# Designing a minibinder against a Barwin domain protein

The target is a Barwin domain-containing protein from Xylariales.

Target sequence: MFSLTKIVAAVGLVATSAVAFTGDLTHYDAGLGACGWTNTASDMIVALAIAQYGTDANPNNAAVCGKQIAINYNGKTVVAEVVDKCWGCASGDIDVSNAVFSQLTDLGVGRVQVTWDFI

Starting binder, 87 residues: DQQKQKEKEYQKKLIEKMKKVFKEIQEQFKQINIDKFAKYLLRQFQQMLRRISSHPPSFEELEELEKNFEGLLKLILKELEKLKKQQ

Computed backbone of the complex, before any changes:
């Protein structure tokens, strides 16, 4: 007699092993972005360094366009959508709308170190 | 020390070069009709310059940012050449 007992897959807590980025958070004037969309300062948006955005000849074709990141600072987490490329950023730095920056800290601070990752 | 002073001087020279190049590019584009892509590229250069000027990069970041500057400049000069041929 062949007993085929399907073992119920254990739903284990899988710790995410995603590599978080560490870099500086700054803010920029929103407008026409590398993804081909036009945004405003009130939109929850981010521009990525070239290392994370990519180098497609047509920047609208970047796979990251429309992806979301979670940004962590001093126990706060804010989500932003990738819409642009930041040519003035080093790898891991992010440049965000005023709406994103002001939810994490005061705009006048200008530049703070954060962690972030794609979600 | 002398190494840190040389690093500061190099950083300052890079920023001065970028400012001069941006001014020259702006003058060239003022003399022609520009399209949406040219406006986008000029805005990207202006944002890069503003960001680097207000928050100067560390010495470790300079090589990457010089490559970024050269890459953006190539795109801008290519677009300028294209637009001049269309005039």
């Amino acid at each position: 007699m062949f007993s085929l007992t399907k073992i119920v897959a254990a739903v284990g807590l899988v710790a995410t092993s995603a590599v978080a980025f560490t870099g500086d958070l700054t803010h920029y004037d929103a407008g026409l972005g590398a993804c081909g969309w036009t945004n405003t300062a009130s939109d929850m948006i981010v521009a990525l360094a070239i290392a994370q955005y990519g180098t497609d000849a047509n920047p609208n074709n970047a796979a990251v366009c429309g992806k979301q990141i979670a940004i962590n600072y001093n126990g706060k987490t804010v989500v932003a959508e990738v819409v642009d490329k930041c040519w003035g950023c080093a790898s891991g730095d992010i440049d965000v709308s005023n709406a994103v920056f002001s939810q994490l800290t005061d705009l006048g601070v200008g530049r703070v170190q954060v962690t972030w990752d794609f979600i | 020390d002398q190494q840190k002073q040389k690093e500061k001087e190099y950083q300052k020279k890079l920023i001065e070069k970028m400012k001069k190049v941006f001014k020259e590019i702006q003058e060239q584009f003022k003399q022609i009709n520009i399209d949406k892509f040219a406006k986008y590229l000029l805005r990207q250069f202006q944002q890069m310059l503003r960001r680097i000027s207000s928050h100067p990069p560390s010495f470790e970041e300079l090589e990457e940012l010089e490559k970024n500057f050269e890459g953006l400049l190539k795109l801008i000069l290519k677009e300028l050449e294209k637009l001049k041929k269309q005039q």

All structures and outcomes here are computed predictions, and none has been confirmed by experiment.

## Helices 2 and 3 on the target's Trp87–Ser91 loop

Trial 1: What does E64D/L72Y do? In binder helix 3, Glu64 touches target Ala90 and hydrogen-bonds to the Ser91 backbone, while Leu72 rests against target Trp87.

Result: It ranks far worse than the starting design, which stays the baseline. No reliable pose emerges. Aspartate may be too short, or tyrosine too bulky.

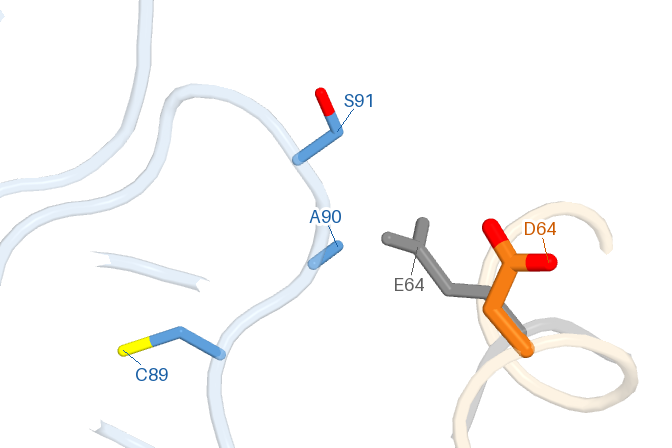
E64D overlaid on the earlier pose near Cys89, Ala90 and Ser91, with the old side chain gray, the new one orange and target residues blue. Dashes in these pictures mark polar contacts in a single prediction; only those that persist from model to model count as bonds in the text.

Trial 2: How does R51W/H55N fare? Arg51, in binder helix 2, hydrogen-bonds to target Thr26 and Gly88 and pairs with Asp93. The binder's loop residue His55 touches target Gly110 and Arg111.

Result: The pair is predicted to bind far worse. Trp51 and Asn55 still touch the target, but their predecessors' polar bonds are gone. Tryptophan may also be too large here.

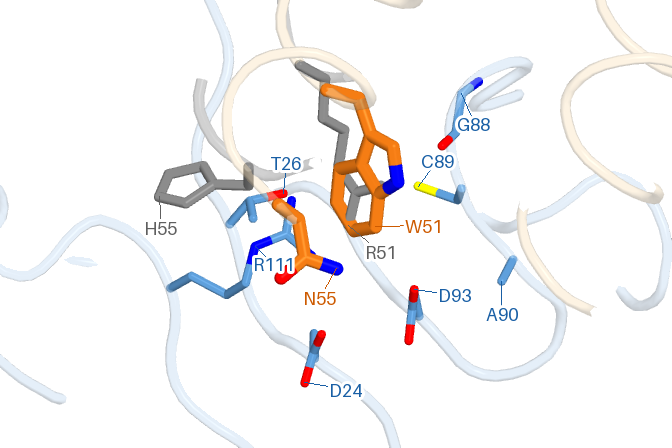
R51W/H55N near target Thr26, Gly88, Asp93 and Arg111.

Trial 3: What about Y40I/E64N/L65R/L72D? Binder Tyr40 covers target Leu32 to Ala34, Glu64 meets Ala90 and Ser91, Leu65 touches Gly88 and Cys89, and Leu72 touches Trp87.

Result: These changes are expected to hurt greatly, and the binder cannot be placed with confidence. Putting charges where leucines lay against the target is one plausible cause.

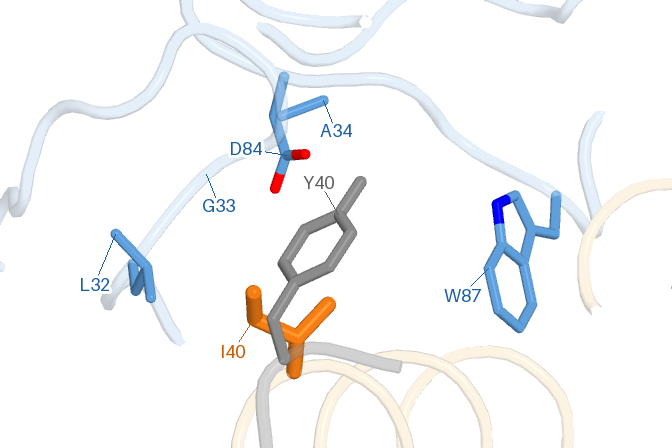
Y40I beside target Leu32, Gly33 and Ala34.

Trial 4: What follows from R43Y/Q44M/R50M/H55R? Binder Arg43 hydrogen-bonds to the target backbone at Asp29, Ala30 and Leu32. Gln44 bonds to target Asp84, Arg50 pairs with Asp29, and His55 meets Arg111.

Result: The variant ranks far worse, with an uncertain pose. Methionine cannot replace those polar bonds, which may contribute.

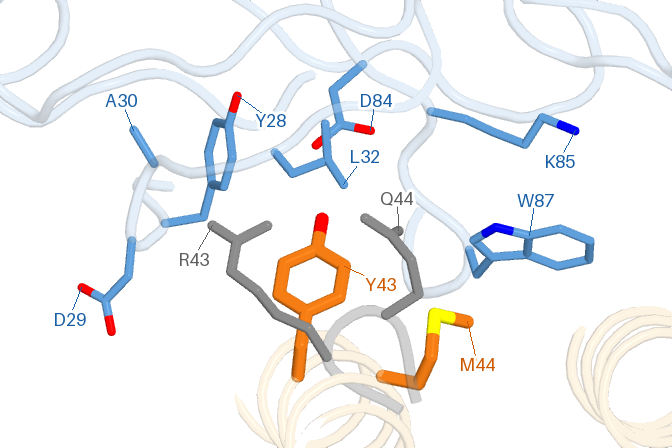
R43Y/Q44M overlaid on the earlier pose, near target Asp29, Leu32, Asp84 and Trp87.

Trial 5: What is the effect of Q2E/L75E? Gln2, in binder helix 1, has no lasting target contact, and Leu75, in helix 3, leans on target Trp87.

Result: The pair ranks better and becomes the baseline. Glu2 stays clear of the target, and Glu75 still touches Trp87. Binder Tyr40 gains a hydrogen bond to target Asp84, while a few contacts around Asp29 to Ala34 fade. These shifts do not clearly explain the gain.

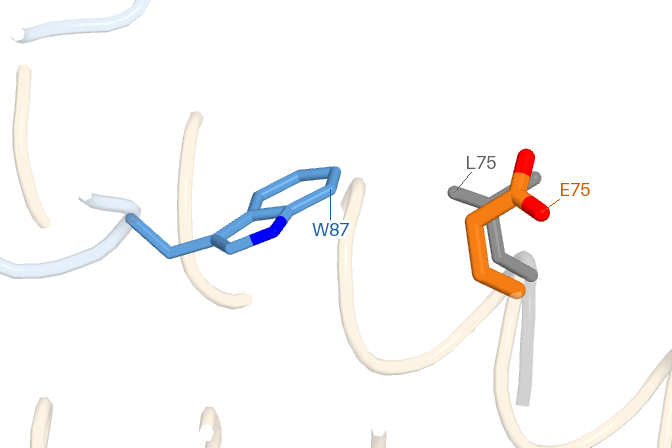
L75E next to target Trp87.

## The target's aspartates and their neighbours

Trial 6: How does I15V/Q47R compare? Binder Ile15, in helix 1, makes no regular contact, and Gln47, in helix 2, only grazes target Tyr28 and Asp29.

Result: Predicted to strengthen binding, this pair is carried forward. Val15 remains off the interface, while Arg47 lies against target Tyr28 and forms salt bridges with Asp84 and Asp95. A long, positive side chain plausibly suits this acidic spot, though the changes are not tested separately.

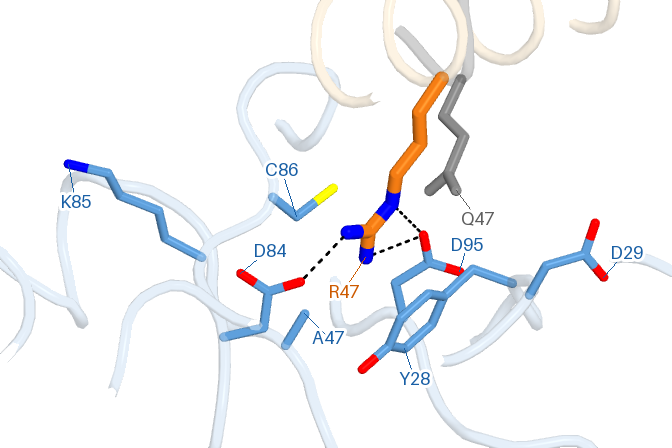
Q47R among target Tyr28, Asp84 and Asp95.

Trial 7: What happens with Q26K/R51N? Binder Gln26 is off the interface. Arg51 touches target Thr26 and Gly88 and pairs with Asp93 and Asp95, but sits near the like-charged Arg111.

Result: The changes are predicted to be neutral, and the baseline stands. Asn51 hydrogen-bonds to target Asp95 and, through the backbone, Arg111. Binder Ser54 and His55 gain bonds to target Arg111 and Asp93, respectively. These gains and reduced repulsion may offset the lost salt bridges.

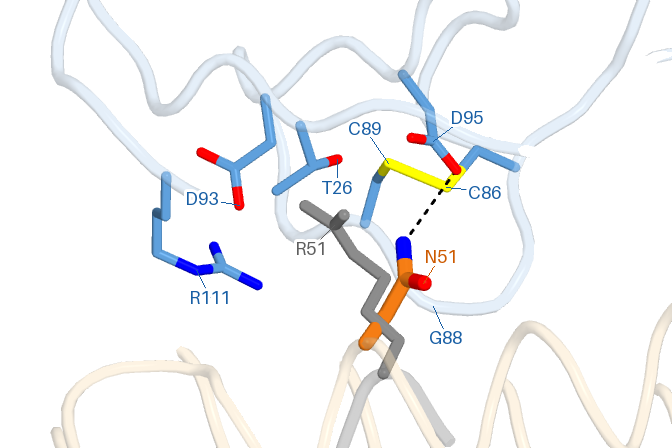
R51N near target Gly88, Asp93, Asp95 and Arg111.

Trial 8: Where does Y40R/L65M land? Binder Tyr40 touches target Leu32 and Gly33 and hydrogen-bonds to Asp84, while Leu65 touches Gly88.

Result: It ranks worse. Arg40 forms a salt bridge with target Asp84 and Met65 spreads over Gly88 to Ala90, but binder Asn68 loses target Ile50. The contacts offer no clear explanation, and added ones need not mean a better design.

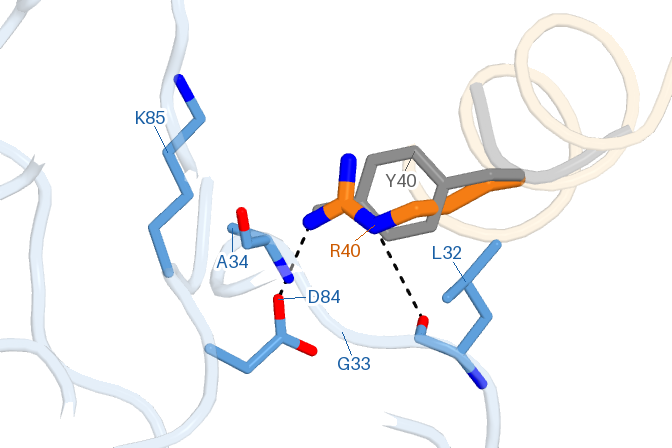
Y40R beside target Leu32, Gly33, Ala34 and Asp84.

Trial 9: What does R47L/L72Y do? Binder Arg47 bridges target Asp84 and Asp95, and Leu72 sits against Trp87.

Result: A large drop in binding is predicted, with no dependable pose. Leucine cannot form salt bridges, but Tyr72, also present in trial 1, could share the blame.

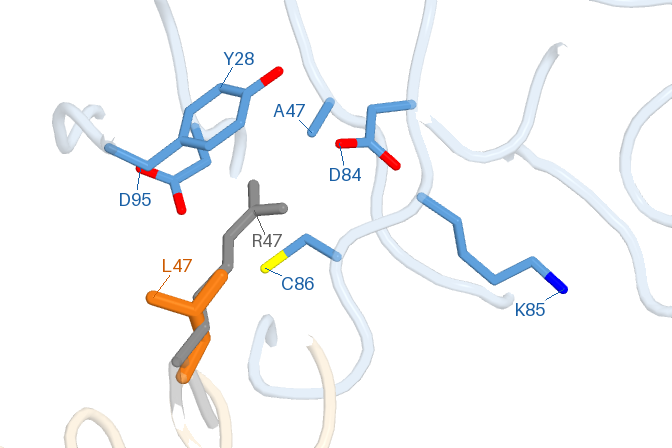
R47L near target Tyr28, Asp84 and Asp95.

Trial 10: And Q44L/R47K? Binder Gln44 touches target Trp87, while Arg47 meets Tyr28, Asp84 and Asp95.

Result: This ranks far worse, and the pose is unresolved. Lysine keeps the charge but lacks arginine's broad, forked tip, which may be needed to span the aspartates. Leu44 could also be responsible.

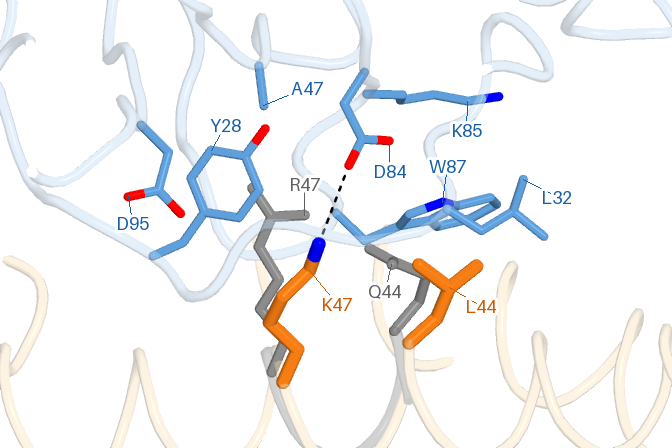
Q44L/R47K near target Tyr28, Asp84, Trp87 and Asp95.

Trial 11: How does R43A/R47Y/E61A/L72G fare? Binder Arg43 bonds to the backbone of target Leu32, Arg47 pairs with Asp84 and Asp95, Glu61 touches Ala90, and Leu72 touches Trp87.

Result: The set is predicted to be strongly deleterious and gives no trustworthy placement. Losing Arg47's charge may matter, and glycine both removes a side chain and tends to loosen helices.

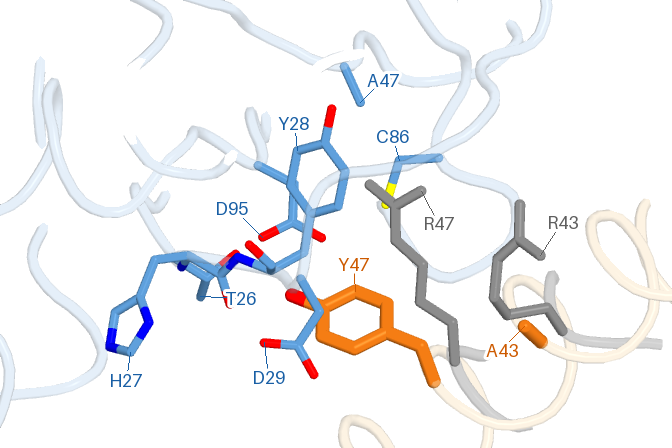
R43A/R47Y overlaid on the earlier pose, near target Tyr28, Asp29 and Asp95.

## The end of helix 2 and the surface around target Arg111

Trial 12: What comes of K36P/M48S/R51L/H55K? Binder Lys36 brushes target Leu32, and Met48 touches Trp87 and Gly88. Arg51 pairs with Asp93 and Asp95 close to Arg111, which His55 also touches.

Result: Together they are expected to help, and they form the new baseline. Pro36 still just brushes Leu32, Ser48 hydrogen-bonds to the Gly88 backbone, and Leu51 fits against Thr26 and Gly88. Lys55 forms salt bridges with target Asp24 and Asp93, although it lies near Arg111, and binder Ser54 gains a hydrogen bond to that arginine. Moving the positive charge from 51 to 55 may suit this surface, but no change can be credited alone.

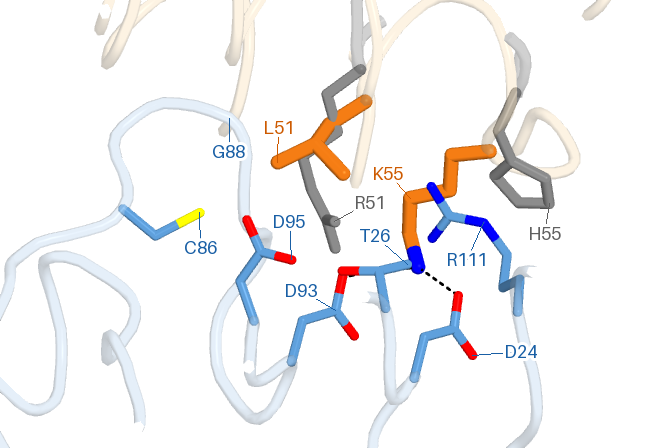
R51L/H55K among target Asp24, Thr26, Gly88, Asp93 and Arg111.

Trial 13: What does S54E/L72V do? Binder Ser54 hydrogen-bonds to target Arg111, and Leu72 lies against Trp87.

Result: The pair is predicted to bind far worse. Glu54 makes a salt bridge with Arg111 and Val72 still touches Trp87, but binder Leu51 loses its backbone bond to Arg111, and Glu64 loses target Ala90. Valine, shorter and less suited to helices, may unsettle the fit.

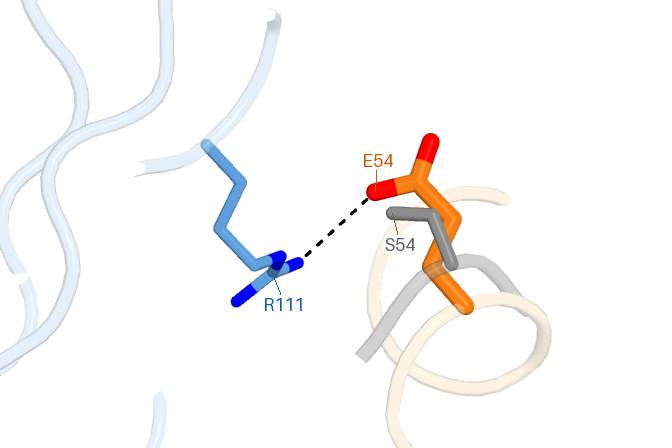
S54E facing target Arg111.

Trial 14: What about S54V/K55F/E64D/N68L? Binder Ser54 bonds to target Arg111, Lys55 to Asp24 and Asp93, Glu64 to the Ser91 backbone, and Asn68 to the Trp87 backbone.

Result: The ranking is far worse, and no convincing pose is found. Nonpolar side chains at 54, 55 and 68 cannot make those bonds, a likely cost.

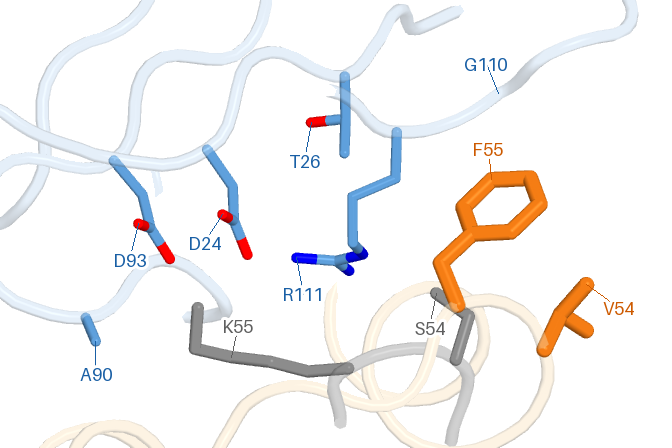
S54V/K55F overlaid on the earlier pose, near target Asp24, Asp93 and Arg111.

Trial 15: How does Q44M/S48D/L51F/K55R compare? Binder Gln44 bonds to target Asp84, Ser48 to the Gly88 backbone, and Lys55 to Asp24 and Asp93. Leu51 touches Thr26 and Gly88.

Result: It is predicted to weaken binding sharply, leaving the pose in doubt. Phe51 may crowd its site, and Asp48 adds negative charge facing an acidic surface.

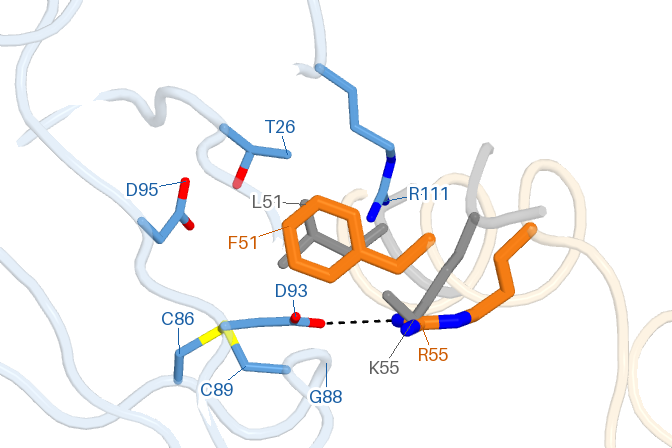
L51F/K55R near target Thr26, Gly88, Asp93 and Arg111.

## Around target Gly88 and Trp87

Trial 16: What is the effect of I52F/E75H? Binder Ile52, in helix 2, scarcely reaches target Gly88, and Glu75 has no consistent contact in this baseline.

Result: The changes are expected to hurt considerably. Phe52 presses against Gly88 and His75 stays clear, while binder Glu64 loses its contacts with target Ala90 and Ser91. The larger ring may be displacing helix 3.

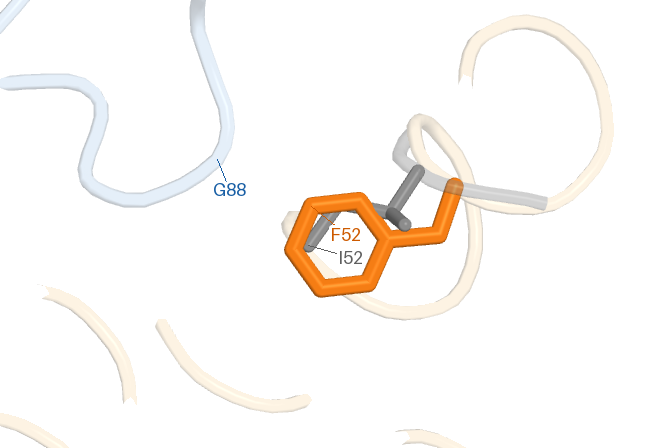
I52F against target Gly88.

Trial 17: What happens with L51A/E75K? Binder Leu51 touches target Thr26 and Gly88, while Glu75 makes no lasting contact.

Result: This variant ranks worse. Ala51 keeps Gly88 but loses Thr26, and Lys75 reaches target Trp87. Alanine may leave a gap without the compensating side-chain bond that Asn51 made, though the charge reversal at 75 could also matter.

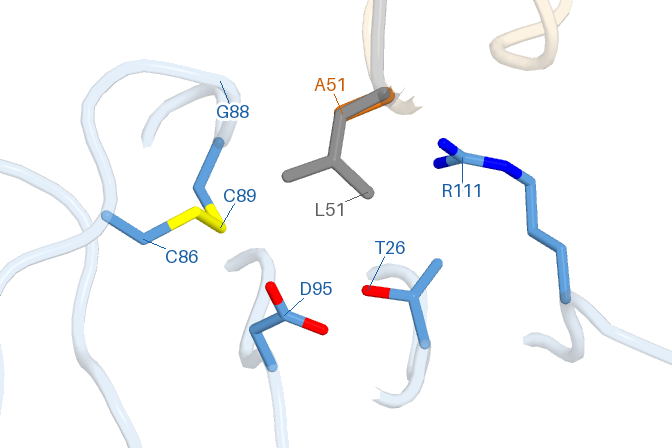
L51A near target Thr26 and Gly88.

Trial 18: How does R47H/L51R fare? Binder Arg47 pairs with target Asp84 and Asp95, and Leu51 rests on Thr26 and Gly88.

Result: Much weaker binding is predicted. His47 hydrogen-bonds to Asp95 but loses Asp84. Arg51 pairs with Asp95, yet joins binder Lys55 near the positive target Arg111. Either the lost bridge or the crowded charges could be responsible.

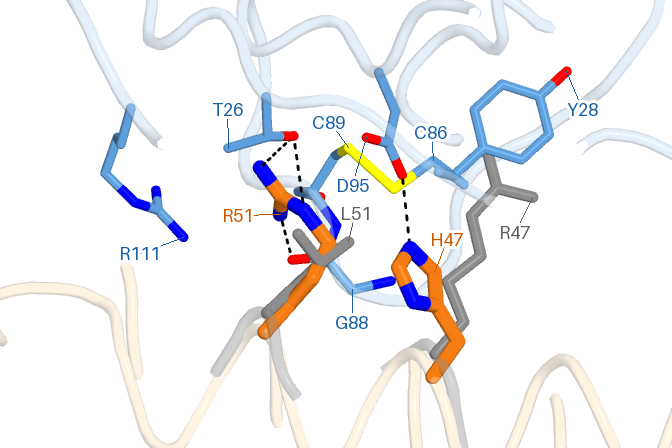
R47H/L51R near target Thr26, Tyr28, Asp95 and Arg111.

## The whole interface

The best design comes from trial 12 and carries Q2E/I15V/K36P/Q47R/M48S/R51L/H55K/L75E. It ranks far better than the start, and its predicted interface is confident.

Final sequence: DEQKQKEKEYQKKLVEKMKKVFKEIQEQFKQINIDPFAKYLLRQFQRSLRLISSKPPSFEELEELEKNFEGLLKEILKELEKLKKQQ

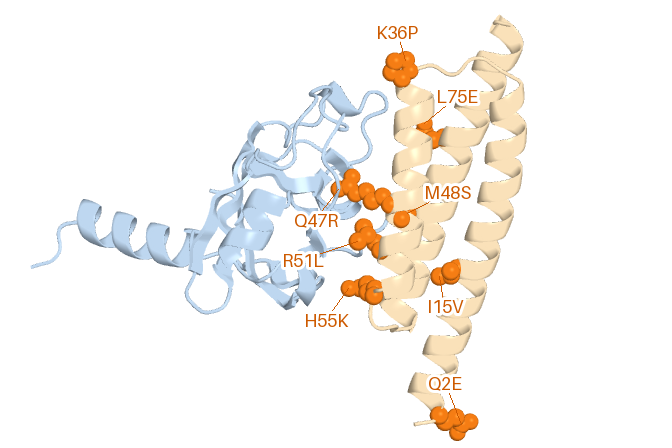
The final complex, with the target pale blue, the binder pale orange and the changed side chains as orange spheres.

What does this target want from a binder? Every trial combines changes, so single-position preferences are inferences. The predictions favor positive side chains aimed at the target's aspartates: Arg47 for Asp84 and Asp95, and Lys55 for Asp24 and Asp93. Between them, they favor a small polar Ser48 at the Gly88 backbone and a medium-sized Leu51 against Thr26, followed by Ser54 bonding to target Arg111.

Binder Tyr40 and Gln44 supply hydrogen bonds to target Asp84. In helix 3, Glu64 and Asn68 bond to the backbone of the target's Trp87–Ser91 loop, while Leu65 and Leu72 give it nonpolar cover.

The predictions argue against replacing binder Arg47 or Leu72, adding aromatic bulk at 51 or 52, and making the polar anchors nonpolar. Every variant that does so ranks far worse.